Researcher: The target is bacterial thioredoxin: MVKQVTDATFASETKNGVVLIDFWAPWCGPCRIQGPILDELAAEMGDKVTIAKVDVDQNPATASKFGIMSIPTLMVKKDDKVVETLVGVHRKEQLASILEKYL

The starting minibinder is: ESLMQKFSKIMLDEFKDFVKKELKDEEVKQLFNLYFMFFEWVLQEIVEGEITKEEARELFKKKFSDEEAEKLMKFLDEMVEKYEEFKKNQ

Modelled complex:
Amino acid sequence: MVKQVTDATFASETKNGVVLIDFWAPWCGPCRIQGPILDELAAEMGDKVTIAKVDVDQNPATASKFGIMSIPTLMVKKDDKVVETLVGVHRKEQLASILEKYL
Amino acid sequence: ESLMQKFSKIMLDEFKDFVKKELKDEEVKQLFNLYFMFFEWVLQEIVEGEITKEEARELFKKKFSDEEAEKLMKFLDEMVEKYEEFKKNQ
């Protein structure tokens, strides 16, 4: 299940393991394409990964902290370290392949 | 490349100057590219008739003071006019 995280919960919810974070906003057309892809990815990978979404309209502090310059941007963390930053819409198979590298 | 994407290249310097001169919010300066994308989207929704000026004002007021939202509305009015002229010349 894809988690909705906020400025207040980001650190605790994305601290451990392999985490994929989607920085998005409701007004972003391509972000609306990325969302369903993440739902499918979460269903397929189960507990192997944490998939989270950050609405940058509502959570500007997190967006600022990670220097998010455009959306959608996907970020992969492994044990609280940023290991990938992916700008734009990415396909499920690409994301799965990338995440597997860190499992 | 869409017509809005072409116009946005022209608008970018004007938006940068507007932010620098008229807005006090450090968040806008730190997240400049995201706020420009947001503004571009509002402009597109206005010129396509998807939202009204009052709806645009309310969107700006969610993030800005009433004073700064009105400055953004004035800038938006200027950009709508420039966009329509740009469109006629394409």

Modeller: Every structure and binding outcome here is a prediction, with nothing measured.

Researcher: The first trial is L31N+F38Y+E68D. Binder Leu31 rests against the target's Pro60, Ala63 and Ser64, Phe38 meets target Trp27, and Glu68 has no steady contact. What happens?

Modeller: The combination is predicted to strengthen binding and is carried forward. Asn31 keeps only Pro60, and Tyr38 stays on Trp27. The binder shifts, losing some contacts, but its Asn33 gains a hydrogen bond to target Ile68's backbone and its Leu34 reaches target Asp57 and Pro60. That reseating may explain the gain, though no single mutation can be credited.

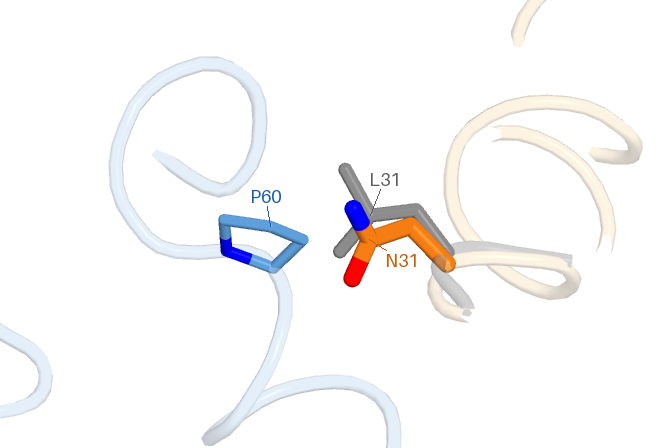
L31N beside target Pro60, with the old binder laid onto the new pose, the old side chain gray, the new one orange and the target blue. Here and below, any dashes link polar atoms that lie close in one sampled model; the description keeps to bonds found in a majority of the models.

Researcher: What about M37V? Binder Met37, on helix 2, lies along the target loop from Ile68 to Ile71.

Modeller: It underperforms in silico, so methionine stays. Val37 retains only Met69 and Ile71. The shorter side chain probably covers this loop less well here, despite new contacts elsewhere.

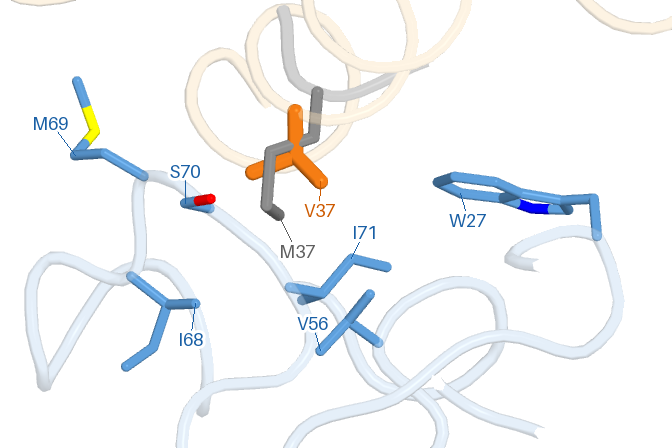
M37V among target Trp27, Val56 and Ile68 to Ile71.

Researcher: Binder Phe36 leans on target Met69. How does F36I fare?

Modeller: It is predicted to bind worse and is dropped. Ile36 still touches Met69, so the contacts don't explain the loss. A flat ring may suit methionine's sulfur better than a branched chain does.

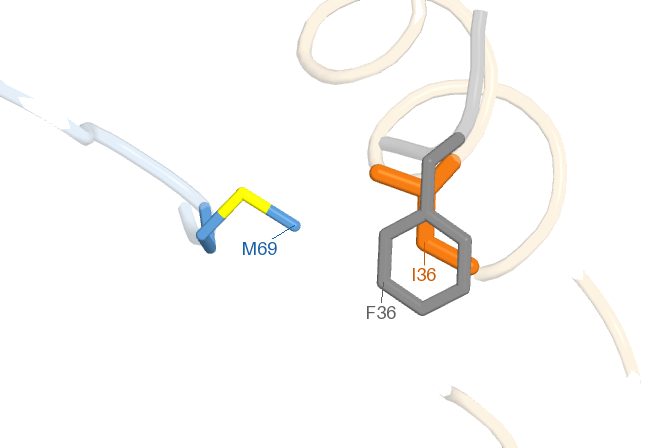
F36I next to target Met69.

Researcher: Next is N31L+N33L+Y38M. Binder Asn31 touches target Pro60, Tyr38 meets target Trp27, and Asn33 contacts target Met69 while bonding to Ile68's backbone.

Modeller: This is predicted to destabilize the complex severely and is discarded. No reliable binding arrangement emerges. Leucine's side chain cannot make Asn33's hydrogen bond, a plausible cause, but the other mutations may contribute.

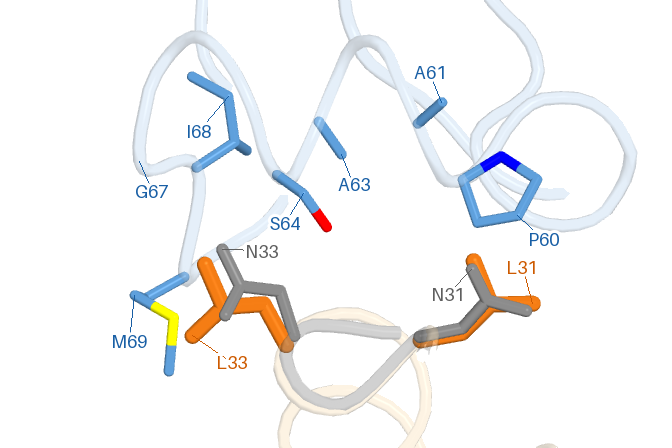
N33L and N31L laid onto the earlier design's pose, near target Pro60, Ser64, Ile68 and Met69.

Researcher: And F36V+Y38I+W41F? Binder Phe36 sits on target Met69, while Tyr38 and Trp41 press against target Trp27, with Trp41 also hydrogen bonding to its backbone.

Modeller: Binding is predicted to weaken greatly, so none is kept. The replacements hold their packing partners and Phe41 adds target Cys28, but the hydrogen bond disappears and binder Met37 loses target Ile71. Shrinking these aromatic side chains together probably loosens the fit.

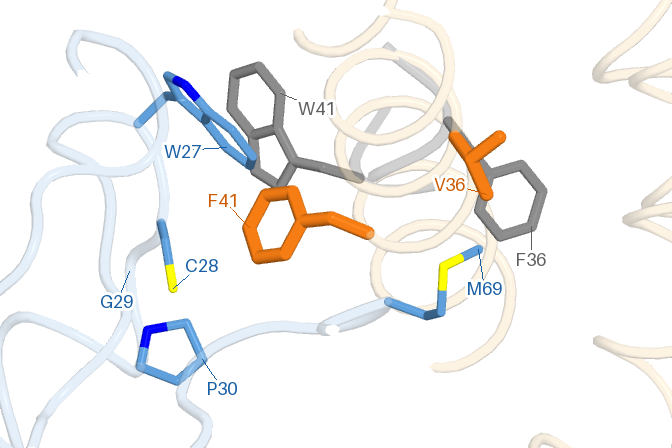
W41F and F36V with target Trp27, Cys28 and Met69.

Researcher: What does W41Y do alone, given binder Trp41's packing and hydrogen bond with target Trp27?

Modeller: It is predicted to boost binding and joins the best design so far. Tyr41 lies against Trp27 without the hydrogen bond, so that bond appears dispensable. The smaller ring may fit more comfortably, though the contacts show no clear reason.

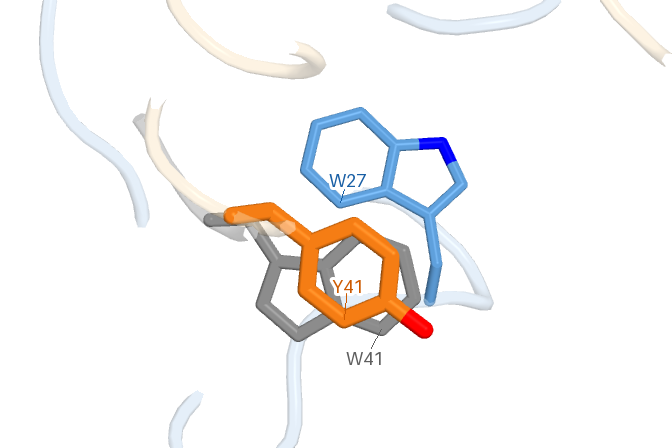
W41Y beside target Trp27.

Researcher: Consider N31P+F32L+L34A. Binder Asn31 touches target Pro60, Phe32 grazes target Met69, and Leu34 covers target Val56, Asp57 and Pro60.

Modeller: The variant is predicted to bind far worse and is set aside. Ala34 reaches only Pro60, Pro31 adds target Ala61, and Leu32 brushes target Ser64. Alanine likely leaves the patch underfilled, and proline, lacking a backbone amide hydrogen, may disturb helix 2.

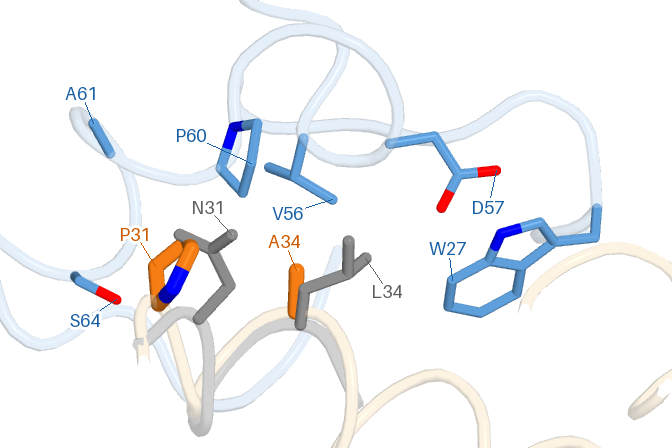
L34A and N31P near target Val56, Asp57, Pro60 and Ala61.

Researcher: How about Q30K+F32Y+F36V? Binder Gln30 and Phe32 only skim target Ser64 and Met69 respectively, while Phe36 sits against that methionine.

Modeller: These are predicted to diminish binding and are not retained. Each position keeps its partner, leaving the cause uncertain. Loss of the ring at 36 would be consistent with F36I.

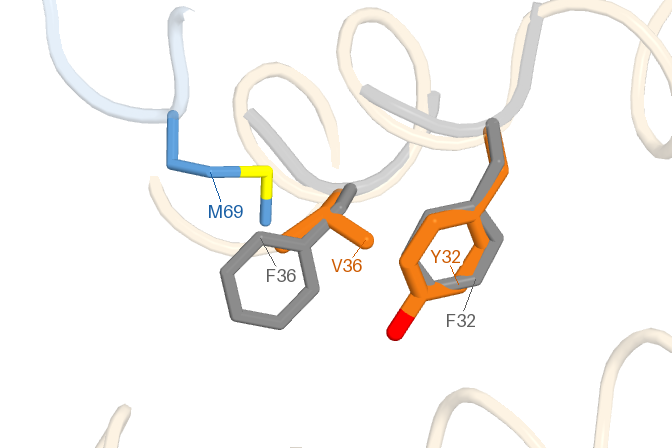
F36V and F32Y around target Met69.

Researcher: Then comes K20E+Q30R+L34F. Binder Lys20 has no steady contact, Gln30 grazes target Ser64, and Leu34 spans target Val56, Asp57 and Pro60.

Modeller: This outperforms in silico and becomes the best design so far. The mutated positions keep the same contacts, while binder Leu12 gains target Met69 and Asn33 gains target Ser64. Phenylalanine may fill its patch more fully, but its effect cannot be separated from the charge changes.

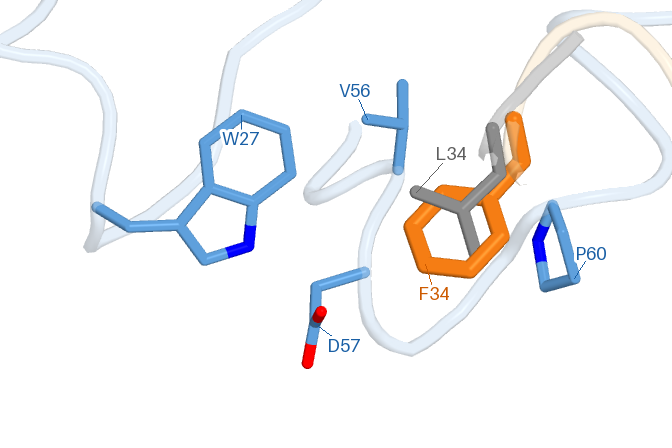
L34F with target Trp27, Val56, Asp57 and Pro60.

Researcher: What follows from F36M+M37Q+Y41W? Binder Phe36 meets target Met69, Met37 lines the target's Ile68 to Ile71 loop, and Tyr41 touches target Trp27.

Modeller: The complex is predicted to be much less stable, and the set is rejected. The binder has no dependable placement. Trp41 was compatible with earlier poses, so suspicion falls more on polar glutamine in a largely hydrophobic site and the missing ring at 36.

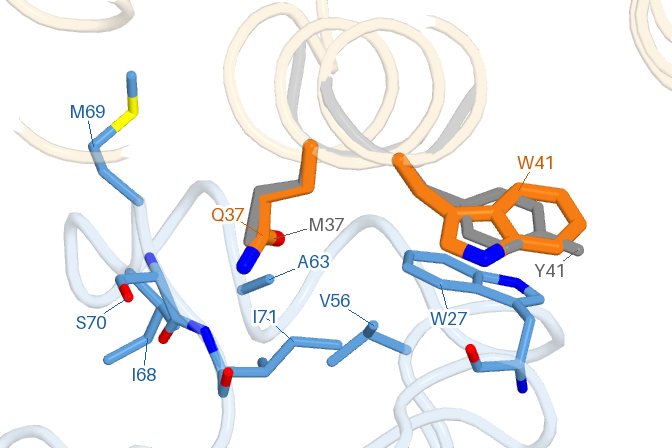
M37Q and Y41W laid onto the earlier design's pose, by target Trp27 and Ile68 to Ile71.

Researcher: And N31K+F34M+Y38F? Binder Asn31 contacts target Pro60, Phe34 covers target Val56, Asp57 and Pro60, and Tyr38 rests on target Trp27.

Modeller: It underperforms in silico and goes no further. Lys31 and Phe38 keep their partners, but Met34 loses Pro60, and binder Asn33 no longer nestles against target Ser64 and Ile68. A flexible chain at 34 may seat the helix less firmly, although no mutation is isolated.

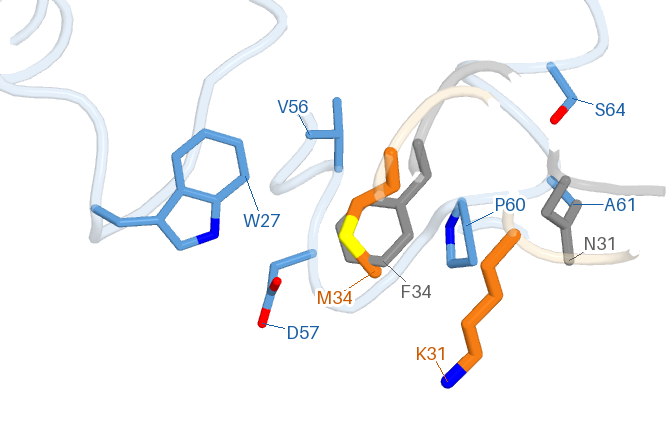
F34M and N31K near target Val56, Asp57, Pro60 and Ser64.

Researcher: Take E27K+M37V+E40Q. Binder Glu27 and Glu40 have no lasting target contacts, and Met37 lies along target Ile68 to Ile71.

Modeller: Together they are predicted to stabilize the complex, and all are carried forward. Val37 touches target Trp27, Met69, Ser70 and Ile71, Gln40 hydrogen bonds to Met69's backbone, and binder Asn33 adds target Gly67. Since M37V alone underperformed, its companions evidently matter. Gln40's bond may hold the loop where valine can pack well.

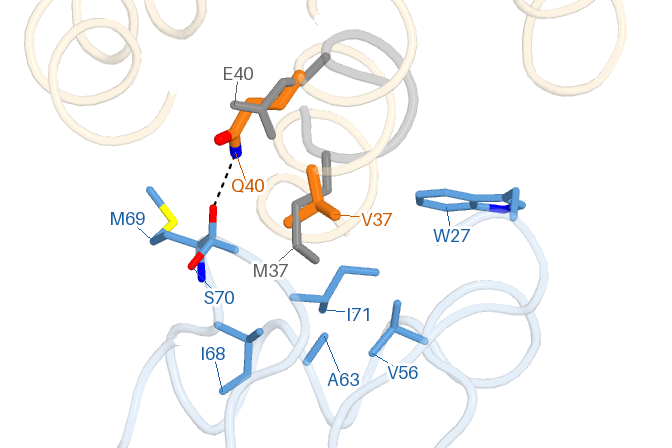
M37V and E40Q with target Trp27 and Ile68 to Ile71.

Researcher: What of R30F+N31L+F36E? Binder Arg30 now has a backbone hydrogen bond with target Ser64, Asn31 touches target Pro60, and Phe36 meets target Met69.

Modeller: They are predicted to weaken binding sharply and are dropped. The binder's position becomes uncertain. A carboxylate beside hydrophobic Met69 is probably unfavorable, and the greasy replacements at 30 and 31 may add to the problem.

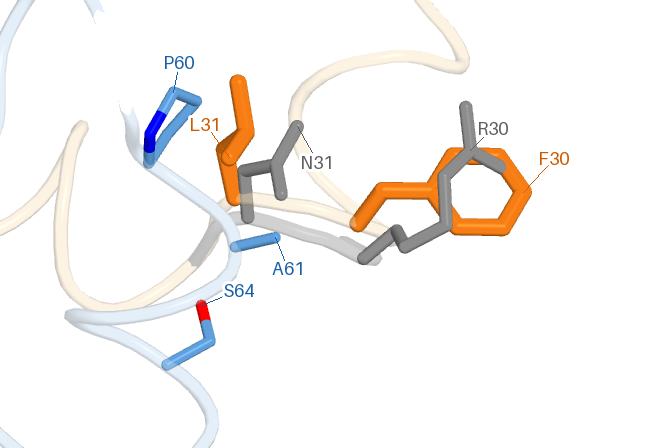
N31L and R30F laid onto the earlier design's pose, beside target Pro60, Ala61 and Ser64.

Researcher: How does F34H+V37L+Y38M do? Binder Phe34 covers target Val56, Asp57 and Pro60, Val37 contacts target Met69 to Ile71, and both Val37 and Tyr38 touch target Trp27.

Modeller: It is predicted to bind much worse, leaving the best design so far unchanged. Without a trustworthy pose, new contacts cannot be assigned. These positions share a helix face, so adding polarity at 34, bulk at 37 and flexibility at 38 may spoil a continuous packing surface.

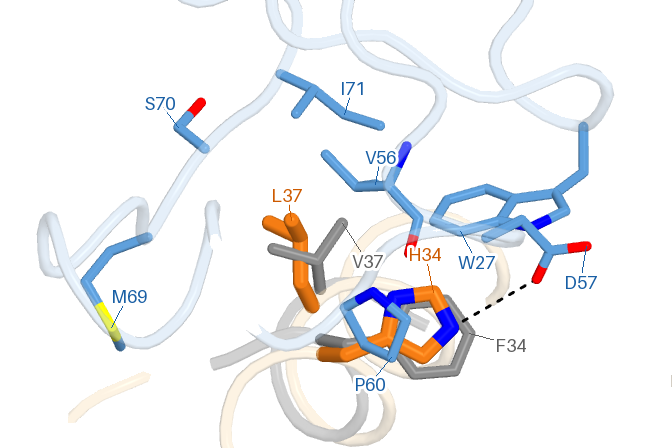
V37L and F34H with target Trp27, Val56, Pro60 and Met69 to Ile71.

Researcher: Now N31D+F34R+K63R. Binder Asn31 meets target Pro60, Phe34 spans target Val56, Asp57 and Pro60, and Lys63, on binder helix 3, forms a salt bridge with Asp57.

Modeller: This underperforms heavily in silico and is not kept. Asp31 retains Pro60, Arg63 retains the bridge, and Arg34 adds its own salt bridge to Asp57 and a hydrogen bond to its backbone. However, Arg34 misses Val56, and binder Arg30's bond to target Ser64 goes. The new polar contacts seemingly cannot repay those losses, and Asp31 may be repelled by Asp57.

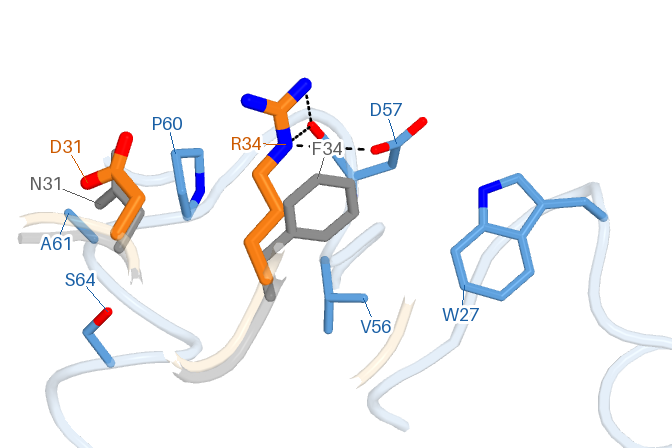
F34R and N31D near target Val56, Asp57, Pro60 and Ser64.

Researcher: What about N33S+Y41I+K63R? Binder Asn33 fits against target Ser64 and Gly67 to Met69, bonding to Ile68's backbone. Tyr41 touches target Trp27, and Lys63 pairs with target Asp57.

Modeller: Predicted binding diminishes greatly, so these are discarded. No convincing docked arrangement remains. Serine may be too short for Asn33's bond, and isoleucine offers Trp27 no ring. Arg63 kept its bridge in the previous trial, making it a less obvious suspect.

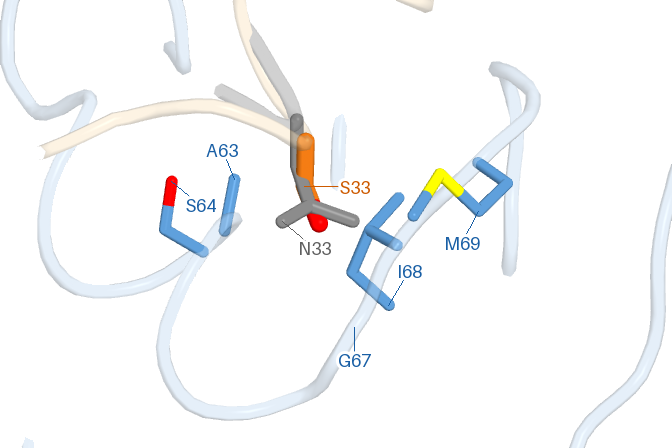
N33S with target Ala63, Ser64 and Gly67 to Met69.

Researcher: And F34W+Q40Y+Y41F? Binder Phe34 lies over target Val56, Asp57 and Pro60, Gln40 bonds to target Met69's backbone, and Tyr41 meets target Trp27.

Modeller: The set is predicted to destabilize the complex markedly and is rejected. Trp34 adds hydrogen bonds to Asp57 and Val56's backbone, and Phe41 adds target Cys28. But Tyr40 trades the Met69 bond for contact with target Ser70, and binder Arg30, Asn31 and Asn33 lose their links to target Ser64, Pro60 and Gly67 respectively. The bulkier rings at 34 and 40 may nudge the helix out of place.

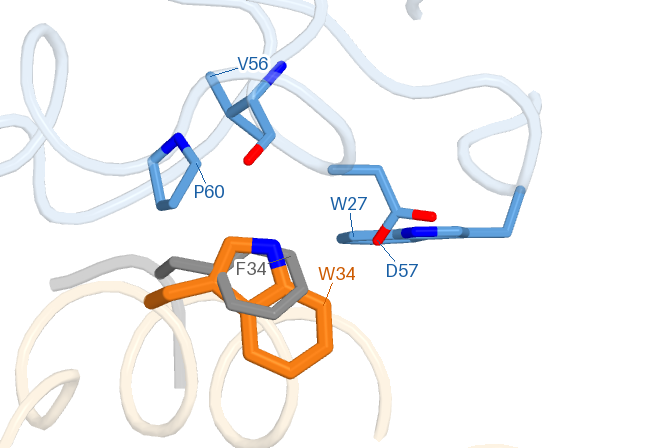
F34W beside target Trp27, Val56, Asp57 and Pro60.

Researcher: Which design is best overall?

Modeller: The one carrying K20E+E27K+Q30R+L31N+L34F+M37V+F38Y+E40Q+W41Y+E68D. It has a confidently modelled interface and is predicted to bind far better than the start: ESLMQKFSKIMLDEFKDFVEKELKDEKVKRNFNFYFVYFQYVLQEIVEGEITKEEARELFKKKFSDEDAEKLMKFLDEMVEKYEEFKKNQ

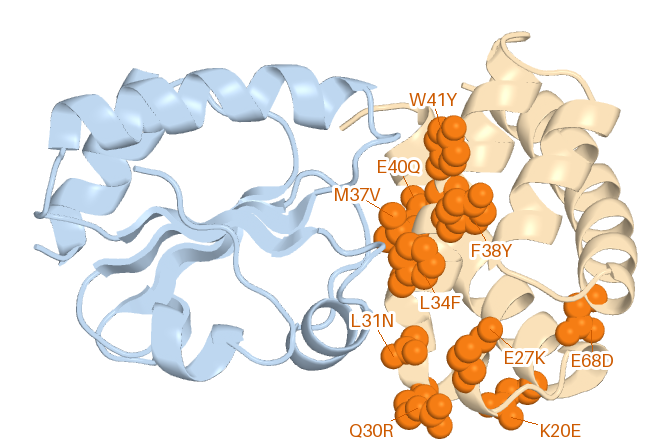
The whole final complex, with the target pale blue, the binder pale orange and side chains that differ from the start as orange spheres.

Researcher: What does this target want from a binder?

Modeller: The predictions favor a helix with a closely fitted, largely aromatic face. Binder Phe34 covers target Val56, Asp57 and Pro60, Tyr38 and Tyr41 meet target Trp27, and Phe36 joins Leu12 on target Met69. Single mutations support phenylalanine over isoleucine at 36 and tyrosine over tryptophan at 41. Position 37 appears to suit a hydrophobic side chain, with valine favored only alongside Gln40 and Lys27.

They also favor polar anchors, though that evidence comes from combined mutations. The amides of binder Asn33 and Gln40 bond to the target backbone at Ile68 and Met69, Arg30 makes a backbone bond with target Ser64, Asn31 borders target Pro60, and positive Lys63 pairs with target Asp57.

They disfavor combinations that remove those amides at 33 or 40, strip rings from 36, 38 or 41, put proline at 31, or place tiny, polar or oversized residues at 34. Extra hydrogen bonds and salt bridges are not expected to help when the surrounding fit suffers.